Designing a helical minibinder against a phage tail protein

A surface made mostly of loops poses a mixed chemical problem: exposed hydrocarbon side chains favor burial, while the backbone groups beside them need hydrogen-bond partners once water is displaced. The site studied here, on a phage tail protein from Amedibacillus dolichus, was of this kind, and the binder had 92 residues. None of these binders was made or tested, so all structures and binding effects are predictions.

Target sequence: MGAVNASTWTEGVTFVNIPGGGNQKMNLSKGNKKTSTDIYASFVPTKMTALLGNSARLITKSQNLASDWVALSSGKVNYALERGCKKGTTYYSAVKSNTIEWGNNNDVTMDFSADKVL

Starting binder sequence: SSDDDEEEARLLRLAYREARVVYRRLLRARRRGDPEGIERAINSLRALFAEIAERQERLRARGVPVDEGIDQAELKRFAARTRRVIREIHRQ

Backbone model:
């Protein structure tokens, strides 16, 4: 259906039992193929239970960073500056809680894209 | 480098002061029953707490004493108060 280069969302990506103290959790089961030449990843949180919020970033399949962290705001698209991403490559996502947030059991559900999507 | 450290500490203090201002706005928005104001304030607070955490991490990585930044006990108490208020709002 859409063009080979059309940007897409990977929806409903879940992270459960995210540790407190700024430790990250990765999801390597749902990826998103970069189809654009822009340098931004896009994130839309649909559920966040951490009281002080979470940040998200793009990662590679090898679990290396592929973007800066961006703090997630509800009700908007959140953009993270990418680091070395290439058109045609599939990327994944990670989240963390704030280092000041203590305790565990926070959850995130979000949609993400390796492209800048409005 | 000592000038850069002082500037980072200053920006950390500024972010903390800003978070306290936004916290008061959250309390006012809650009192007014203003759901859009509540959402904006929570989003702003979460972003400011992320900034505070990031700046503290940078200062610690450089070995800069935290005596110029934020009293850690005060920050912990403020974060706990903020978390309690957000939890109460989410129960509604």
């Amino acid at each position: 259906m859409g063009a080979v280069n059309a940007s897409t969302w990977t929806e409903g990506v879940t992270f459960v039992n995210i540790p407190g103290g700024g430790n990250q959790k990765m999801n390597l089961s749902k990826g998103n193929k970069k189809t654009s030449t822009d340098i931004y990843a896009s994130f839309v949180p649909t559920k966040m239970t951490a009281l002080l919020g979470n940040s998200a970033r793009l990662i590679t399949k090898s679990q290396n960073l592929a973007s800066d962290w961006v703090a997630l705001s509800s009700g908007k698209v959140n953009y993270a500056l990418e680091r070395g991403c290439k058109k045609g490559t599939t990327y994944y996502s990670a989240v963390k809680s704030n280092t000041i947030e203590w305790g565990n059991n926070n959850d995130v559900t979000m949609d993400f894209s390796a492209d800048k999507v409005l | 480098s000592s000038d850069d450290d002082e500037e980072e500490a200053r920006l950390l203090r500024l972010a903390y002061r800003e978070a306290r201002v936004v916290y008061r706005r959250l309390l006012r928005a809650r009192r007014r029953g203003d759901p859009e104001g509540i959402e904006r304030a929570i989003n702003s607070l979460r972003a400011l707490f992320a900034e505070i955490a990031e700046r503290q991490e940078r200062l610690r990585a450089r070995g800069v004493p935290v005596d110029e930044g934020i009293d850690q006990a005060e920050l912990k108490r403020f974060a706990a108060r903020t978390r309690r208020v957000i939890r109460e709002i989410h129960r509604q």

In the starting model, binder helix 2 lay against the target's A50 to G53 loop and reached target S73, S74 and N98. Helix 3 covered target L51, L52 and I100 to W102. Each design was built from, and compared with, the best so far, called the reference, which at first was the starting binder.

1. R46N with I86F was predicted to destabilize the complex greatly. Binder R46 had hydrogen-bonded to the backbone of target A50 and L51 while lying against L52 and G53, and binder I86 had rested on target L51. The variant had no reliable placement. Asparagine may have been too short to replace arginine, but the added ring could also have been responsible.

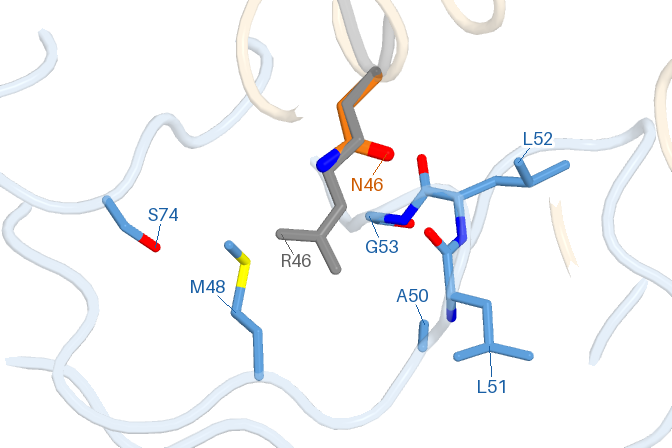
R46N, laid onto the reference pose near target A50, L51, L52 and G53, with the old side chain gray, the new one orange and target residues blue. The close-ups each come from a single predicted structure, whose polar contacts are dashed; the text counts only contacts that most of the models share.

2. With R83I, the binder's modelled grip loosened. Binder R83 had lain against target L51, L52 and W102 and formed a salt bridge with E101. Isoleucine offers hydrocarbon without that reach or charge, which may explain why the variant could not be positioned with confidence.

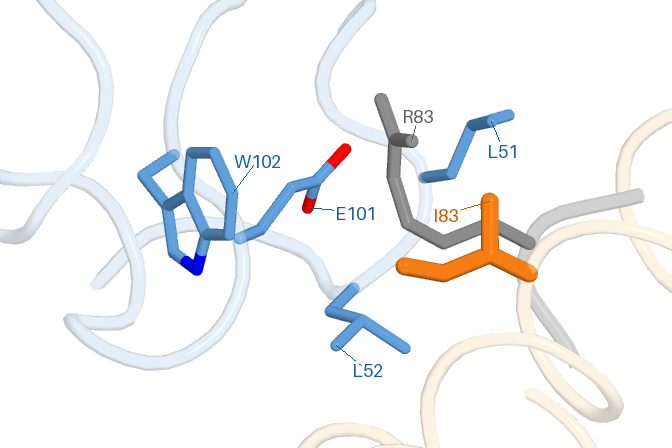
R83I beside target L51, L52, E101 and W102.

3. When A53E and L75M went into the binder, predicted affinity roughly held. Binder A53 had only grazed target N98 and T99, whereas E53 paired with target K96, lay against N98 and hydrogen-bonded to T99. Binder M75 kept the leucine's contact with target I100. The pose shifted, however: binder E57 also reached target K96, while binder N43 left target S73 and S74, and binder R46 lost its bond to target A50. Gains and losses apparently cancelled, and neither substitution was kept.

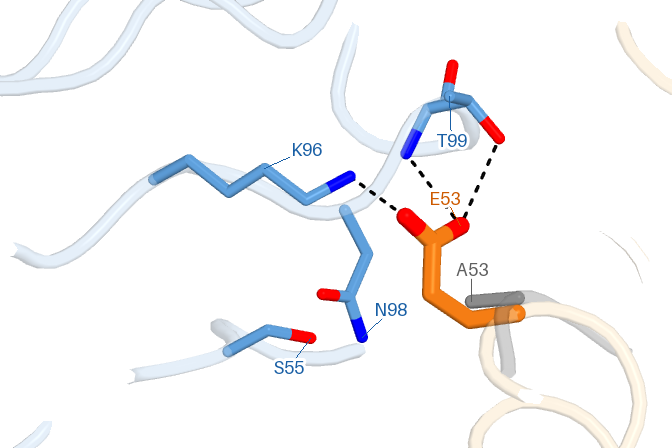
A53E near target K96, N98 and T99, with the old binder laid onto the new pose.

4. A47Q with I86W was computed to destabilize the complex severely, leaving no dependable pose. Binder A47 had just brushed target A71, and binder I86 had sat on target L51. Both replacements were larger, so crowding was plausible at either position.

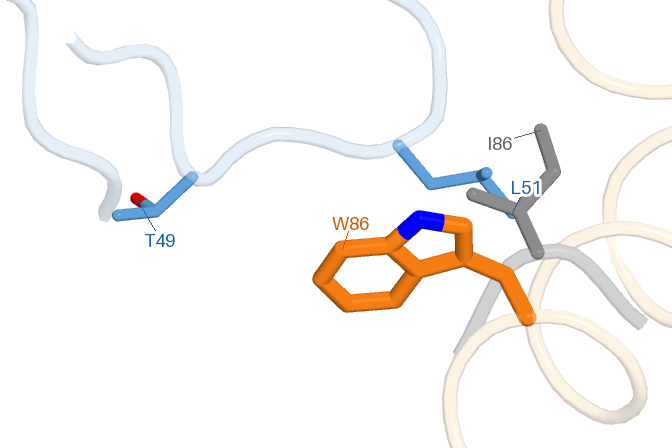
I86W beside target T49 and L51.

5. The predicted grip of the E6D, E57A and K76M variant tightened. Binder positions 6 and 57 had no lasting target contact before or after. Binder K76 had scarcely met target W102, but M76 settled against I100 and W102, and binder R83 gained a hydrogen bond to the target W102 backbone. An uncharged, flexible chain suits such a nonpolar patch, although methionine's share was not isolated. This became the reference.

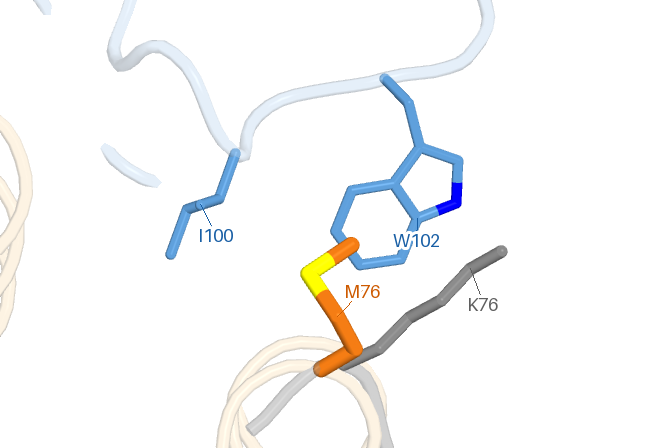
K76M beside target I100 and W102.

6. With R46E and F49L in the binder, expected affinity fell steeply, and no credible pose emerged. Glutamate cannot donate the hydrogen bonds that binder R46 had given to the target backbone at A50 and L51. Binder F49 had covered target L52, with its own backbone bonded to target N98, and leucine offered less surface. Either loss could have mattered.

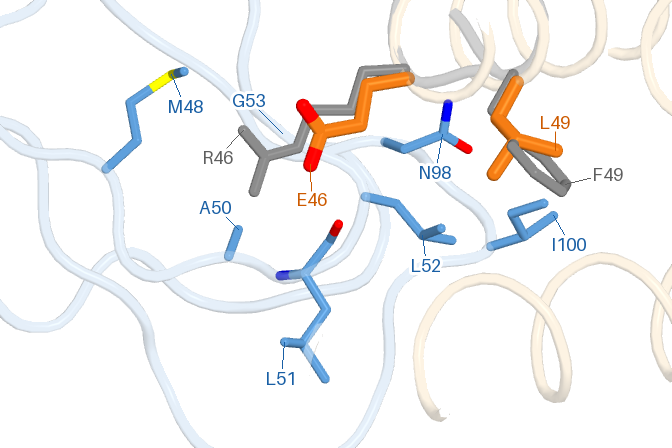
R46E and F49L, laid onto the reference pose near target A50, L51, L52 and N98.

7. H90F left the modelled stability of the complex essentially unchanged. Binder H90 had only skimmed target L51, whereas phenylalanine packed against it. The nonpolar ring was a reasonable partner for leucine, but the closer contact brought no clear benefit, and the reference stayed.

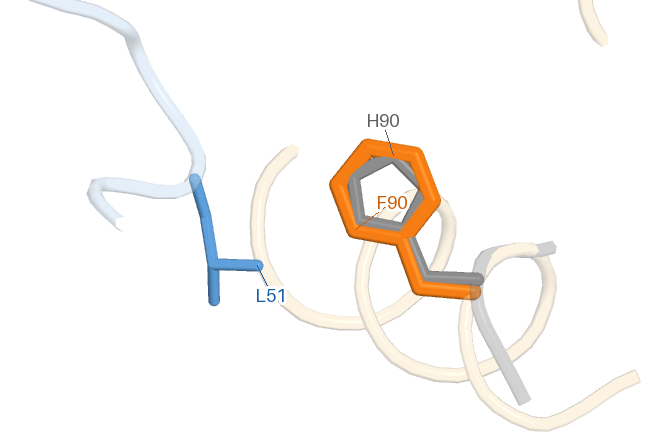
H90F beside target L51.

8. The computed grip of the F49Y and A79D variant loosened drastically, and its position became uncertain. Tyrosine added a hydroxyl to the binder ring that had covered target L52. Aspartate put a charge where binder A79 had lightly touched target L52, I100 and W102. Burying either polar group among nonpolar side chains could have been costly.

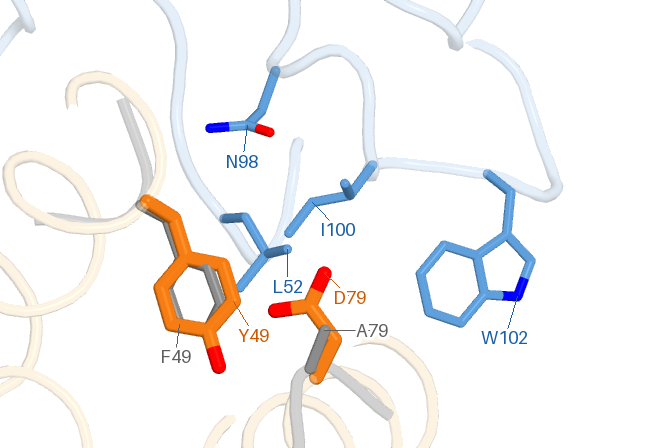
F49Y and A79D, laid onto the reference pose near target L52, N98, I100 and W102.

9. When N43H was introduced alone, predicted affinity dropped sharply. Binder N43 had nestled against target S73 and hydrogen-bonded to the S74 backbone, whereas the variant had no trustworthy pose. Histidine can also form hydrogen bonds, so this loop probably required the size and geometry of the small amide as well as its polarity.

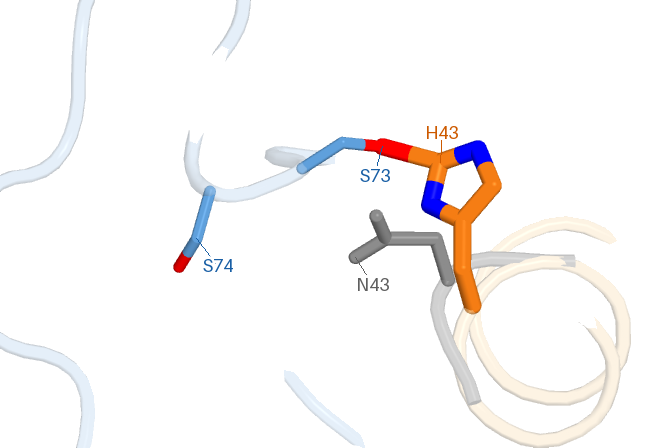
N43H beside target S73 and S74.

10. A53F, M76T and R87T together were predicted to destabilize the complex greatly. A large ring replaced binder A53 at the edge of target N98 and T99. Short threonines replaced binder M76, which had lain on target I100 and W102, and binder R87, which had lain on target L51. With no reliable pose, crowding could not be separated from lost packing.

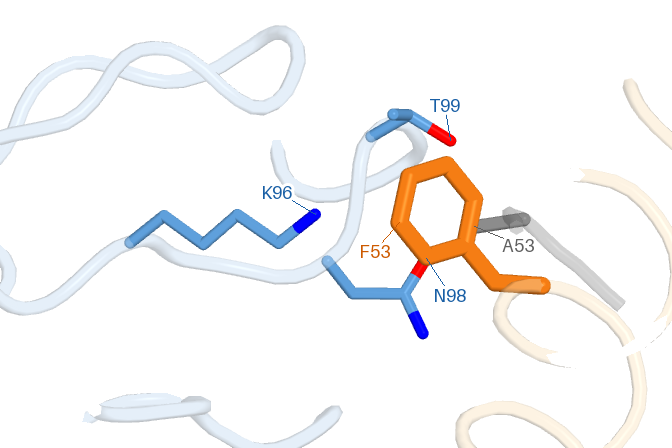
A53F near target K96, N98 and T99.

11. With T82S, the modelled grip tightened. In the reference, binder T82 had made only glancing contact with target L52, and serine, smaller by a methyl group, made no persistent contact. The contacts did not explain the gain. S82 was carried forward.

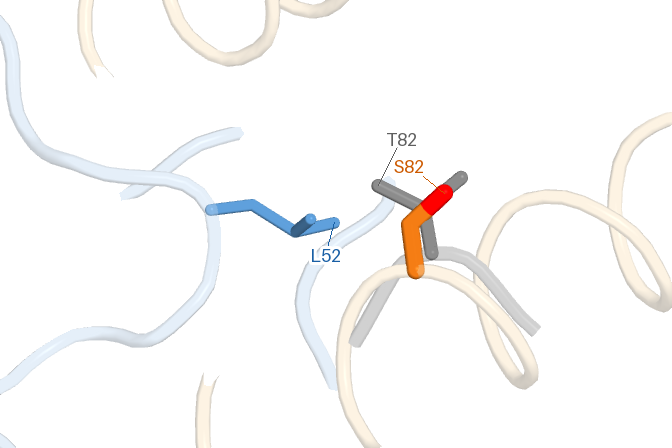
T82S near target L52.

12. When I52M and H90F were added together, expected affinity rose. Binder I52 had grazed target I100, and M52 had no stable contact, while binder F90 again packed on target L51. The backbone hydrogen bond to target N98 passed from binder F49 to R46, and binder A50 came to rest on that asparagine. H90F alone had been neutral in design 7, so the gain may have depended on M52 or the newly present S82. Both substitutions entered the reference.

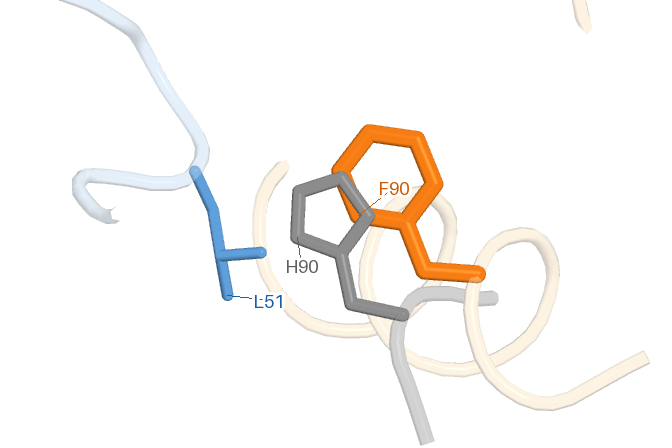
H90F near target L51.

13. F90M was computed to destabilize the complex. Binder F90 had packed against target L51, but methionine hardly reached it. In this background, a broad, rigid ring seemed to cover the leucine better than a flexible chain, and F90 was retained.

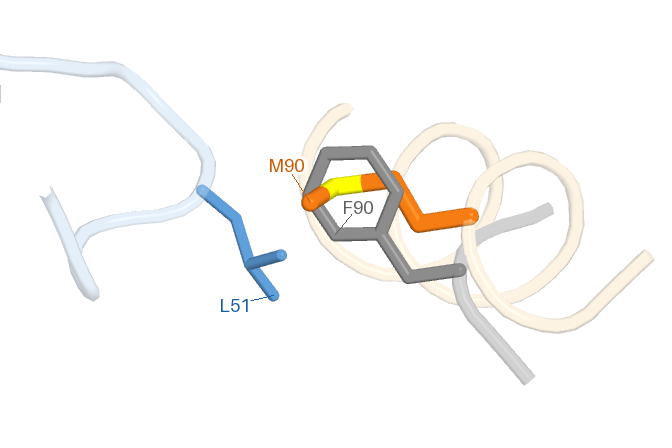
F90M beside target L51.

14. The predicted grip of the N43L and A79G variant loosened greatly, with no well-defined pose. Leucine could not reproduce the hydrogen bond from the binder N43 side chain to the target S74 backbone. Binder A79 had barely met target L52, but glycine might also have weakened helix 3.

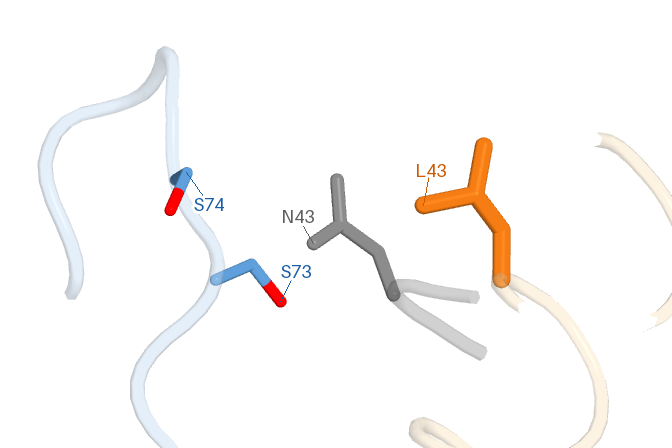
N43L beside target S73 and S74.

15. With E39S and N43L in the binder, modelled affinity fell steeply, and no convincing placement was found. Binder E39 had been only at the fringe of target S74 and G75. Losing the fit of binder N43 against target S73 and S74 was the likelier cause, given design 9, although N43L was never tried alone.

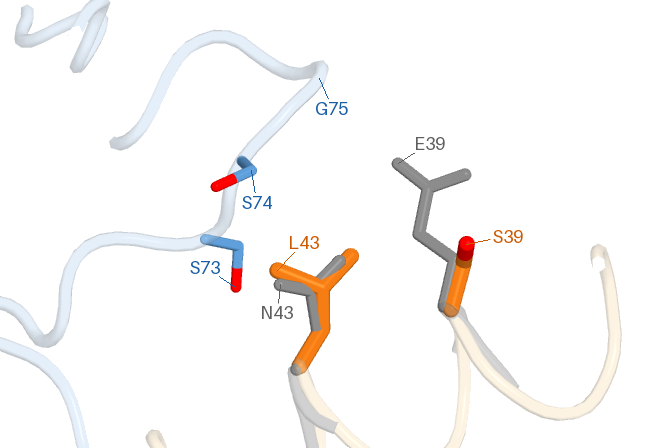
N43L and E39S, laid onto the reference pose near target S73, S74 and G75.

16. N43V with E54R was predicted to destabilize the complex severely, and the pose was again unresolved. Valine removed the binder amide that had bonded to the target S74 backbone. Binder E54 had formed a salt bridge with target K96, so arginine could have turned attraction into repulsion. Either change might have sufficed.

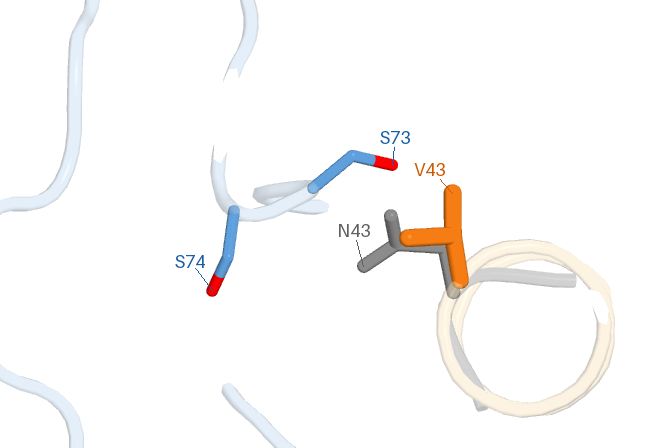
N43V, laid onto the reference pose near target S73 and S74.

17. The computed grip of the G37P and L48K variant tightened. Neither binder position, both in helix 2, had a sustained target contact before or after, so the contacts offered no explanation. An effect on the binder's own shape or rigidity was possible. This design became the reference.

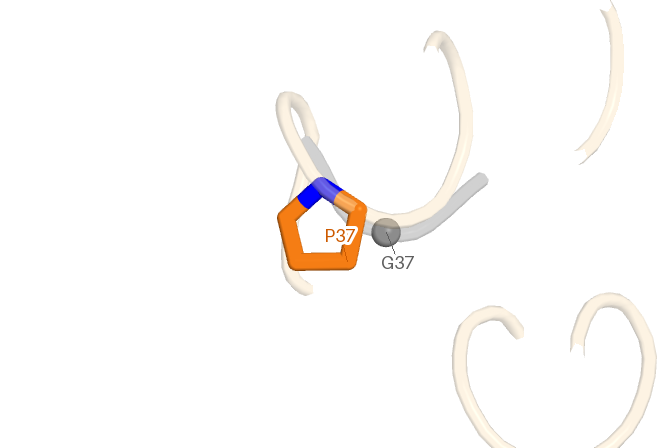
G37P, with no target residue close enough to be drawn.

18. When A50V and A53F went into the binder, expected affinity dropped sharply. Binder A50 had rested on target N98, and binder A53 had brushed N98 and I100. In a shifted pose, both new side chains met target L52, and F53 also reached W102. Binder R46 and F49 left target L52 for M48 and L51, respectively, and R46 lost its backbone bond to target N98. The added bulk apparently displaced helix 2 from a better arrangement.

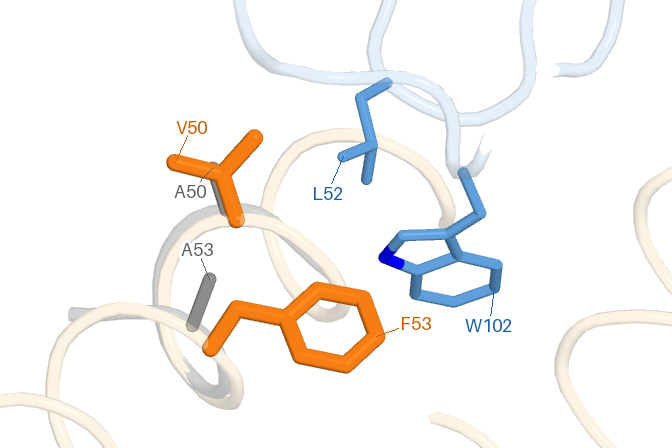
A53F and A50V near target L52 and W102, with the old binder laid onto the new pose.

19. F49D with A53L was predicted to destabilize the complex greatly, and no secure pose remained. Aspartate put a short, charged group where binder F49 had covered target L52 and T99, while leucine enlarged binder position 53 beside target N98 and I100. Lost nonpolar packing and crowding were both plausible.

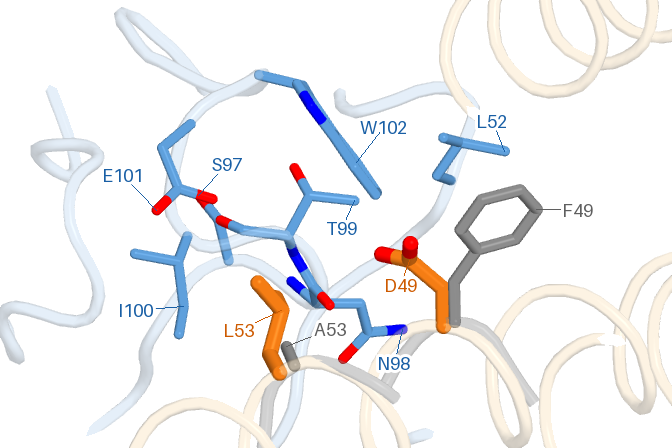
F49D and A53L, laid onto the reference pose near target L52, N98, T99 and I100.

Design 17 was the best overall, with a confidently modelled interface and far better predicted binding than the starting binder. It carried E6D, G37P, L48K, I52M, E57A, K76M, T82S and H90F.

Final binder sequence: SSDDDDEEARLLRLAYREARVVYRRLLRARRRGDPEPIERAINSLRAKFAEMAERQARLRARGVPVDEGIDQAELMRFAARSRRVIREIFRQ

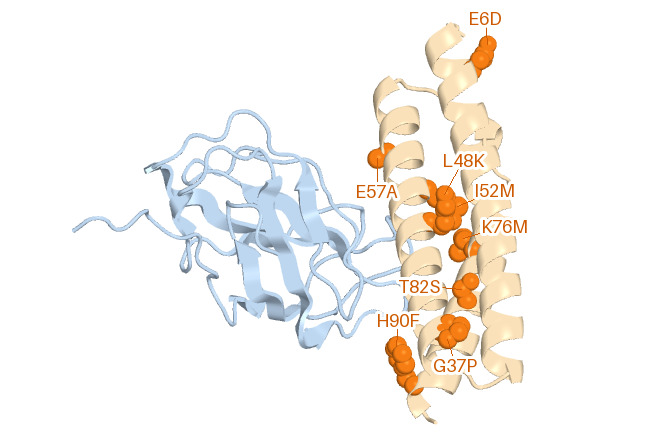
The final complex, with the target pale blue, the binder pale orange and side chains that differ from the start as orange spheres.

The predictions favored a binder that covered target L51 and L52 while satisfying the polar groups around them. On binder helix 2, this meant the small amide of N43 at target S73 and S74, the long hydrogen-bond donor R46 at the backbone of target A50 and L51, and the nonpolar ring of F49 on target L52 and T99. Binder A50 fitted against target N98, and acidic binder E54 paired with target K96. On binder helix 3, the long chain of R83 covered both target leucines, while I86, R87 and F90 gathered around target L51. Binder M76 was retained, although it was no longer among the final model's main contacts.

The clearest things to avoid, each computed to weaken binding on its own, were histidine at binder position 43, isoleucine at 83 and methionine in place of F90. Combined substitutions also argued, less directly, against nonpolar residues at binder 43, replacing R46 or F49, large rings at 86, added bulk at 47 or 50, bulky nonpolar residues at 53, aspartate or glycine at 79 and positive charge at 54. The predictions favored preserving this arrangement, since new contacts brought no gain when a shifted pose sacrificed existing ones.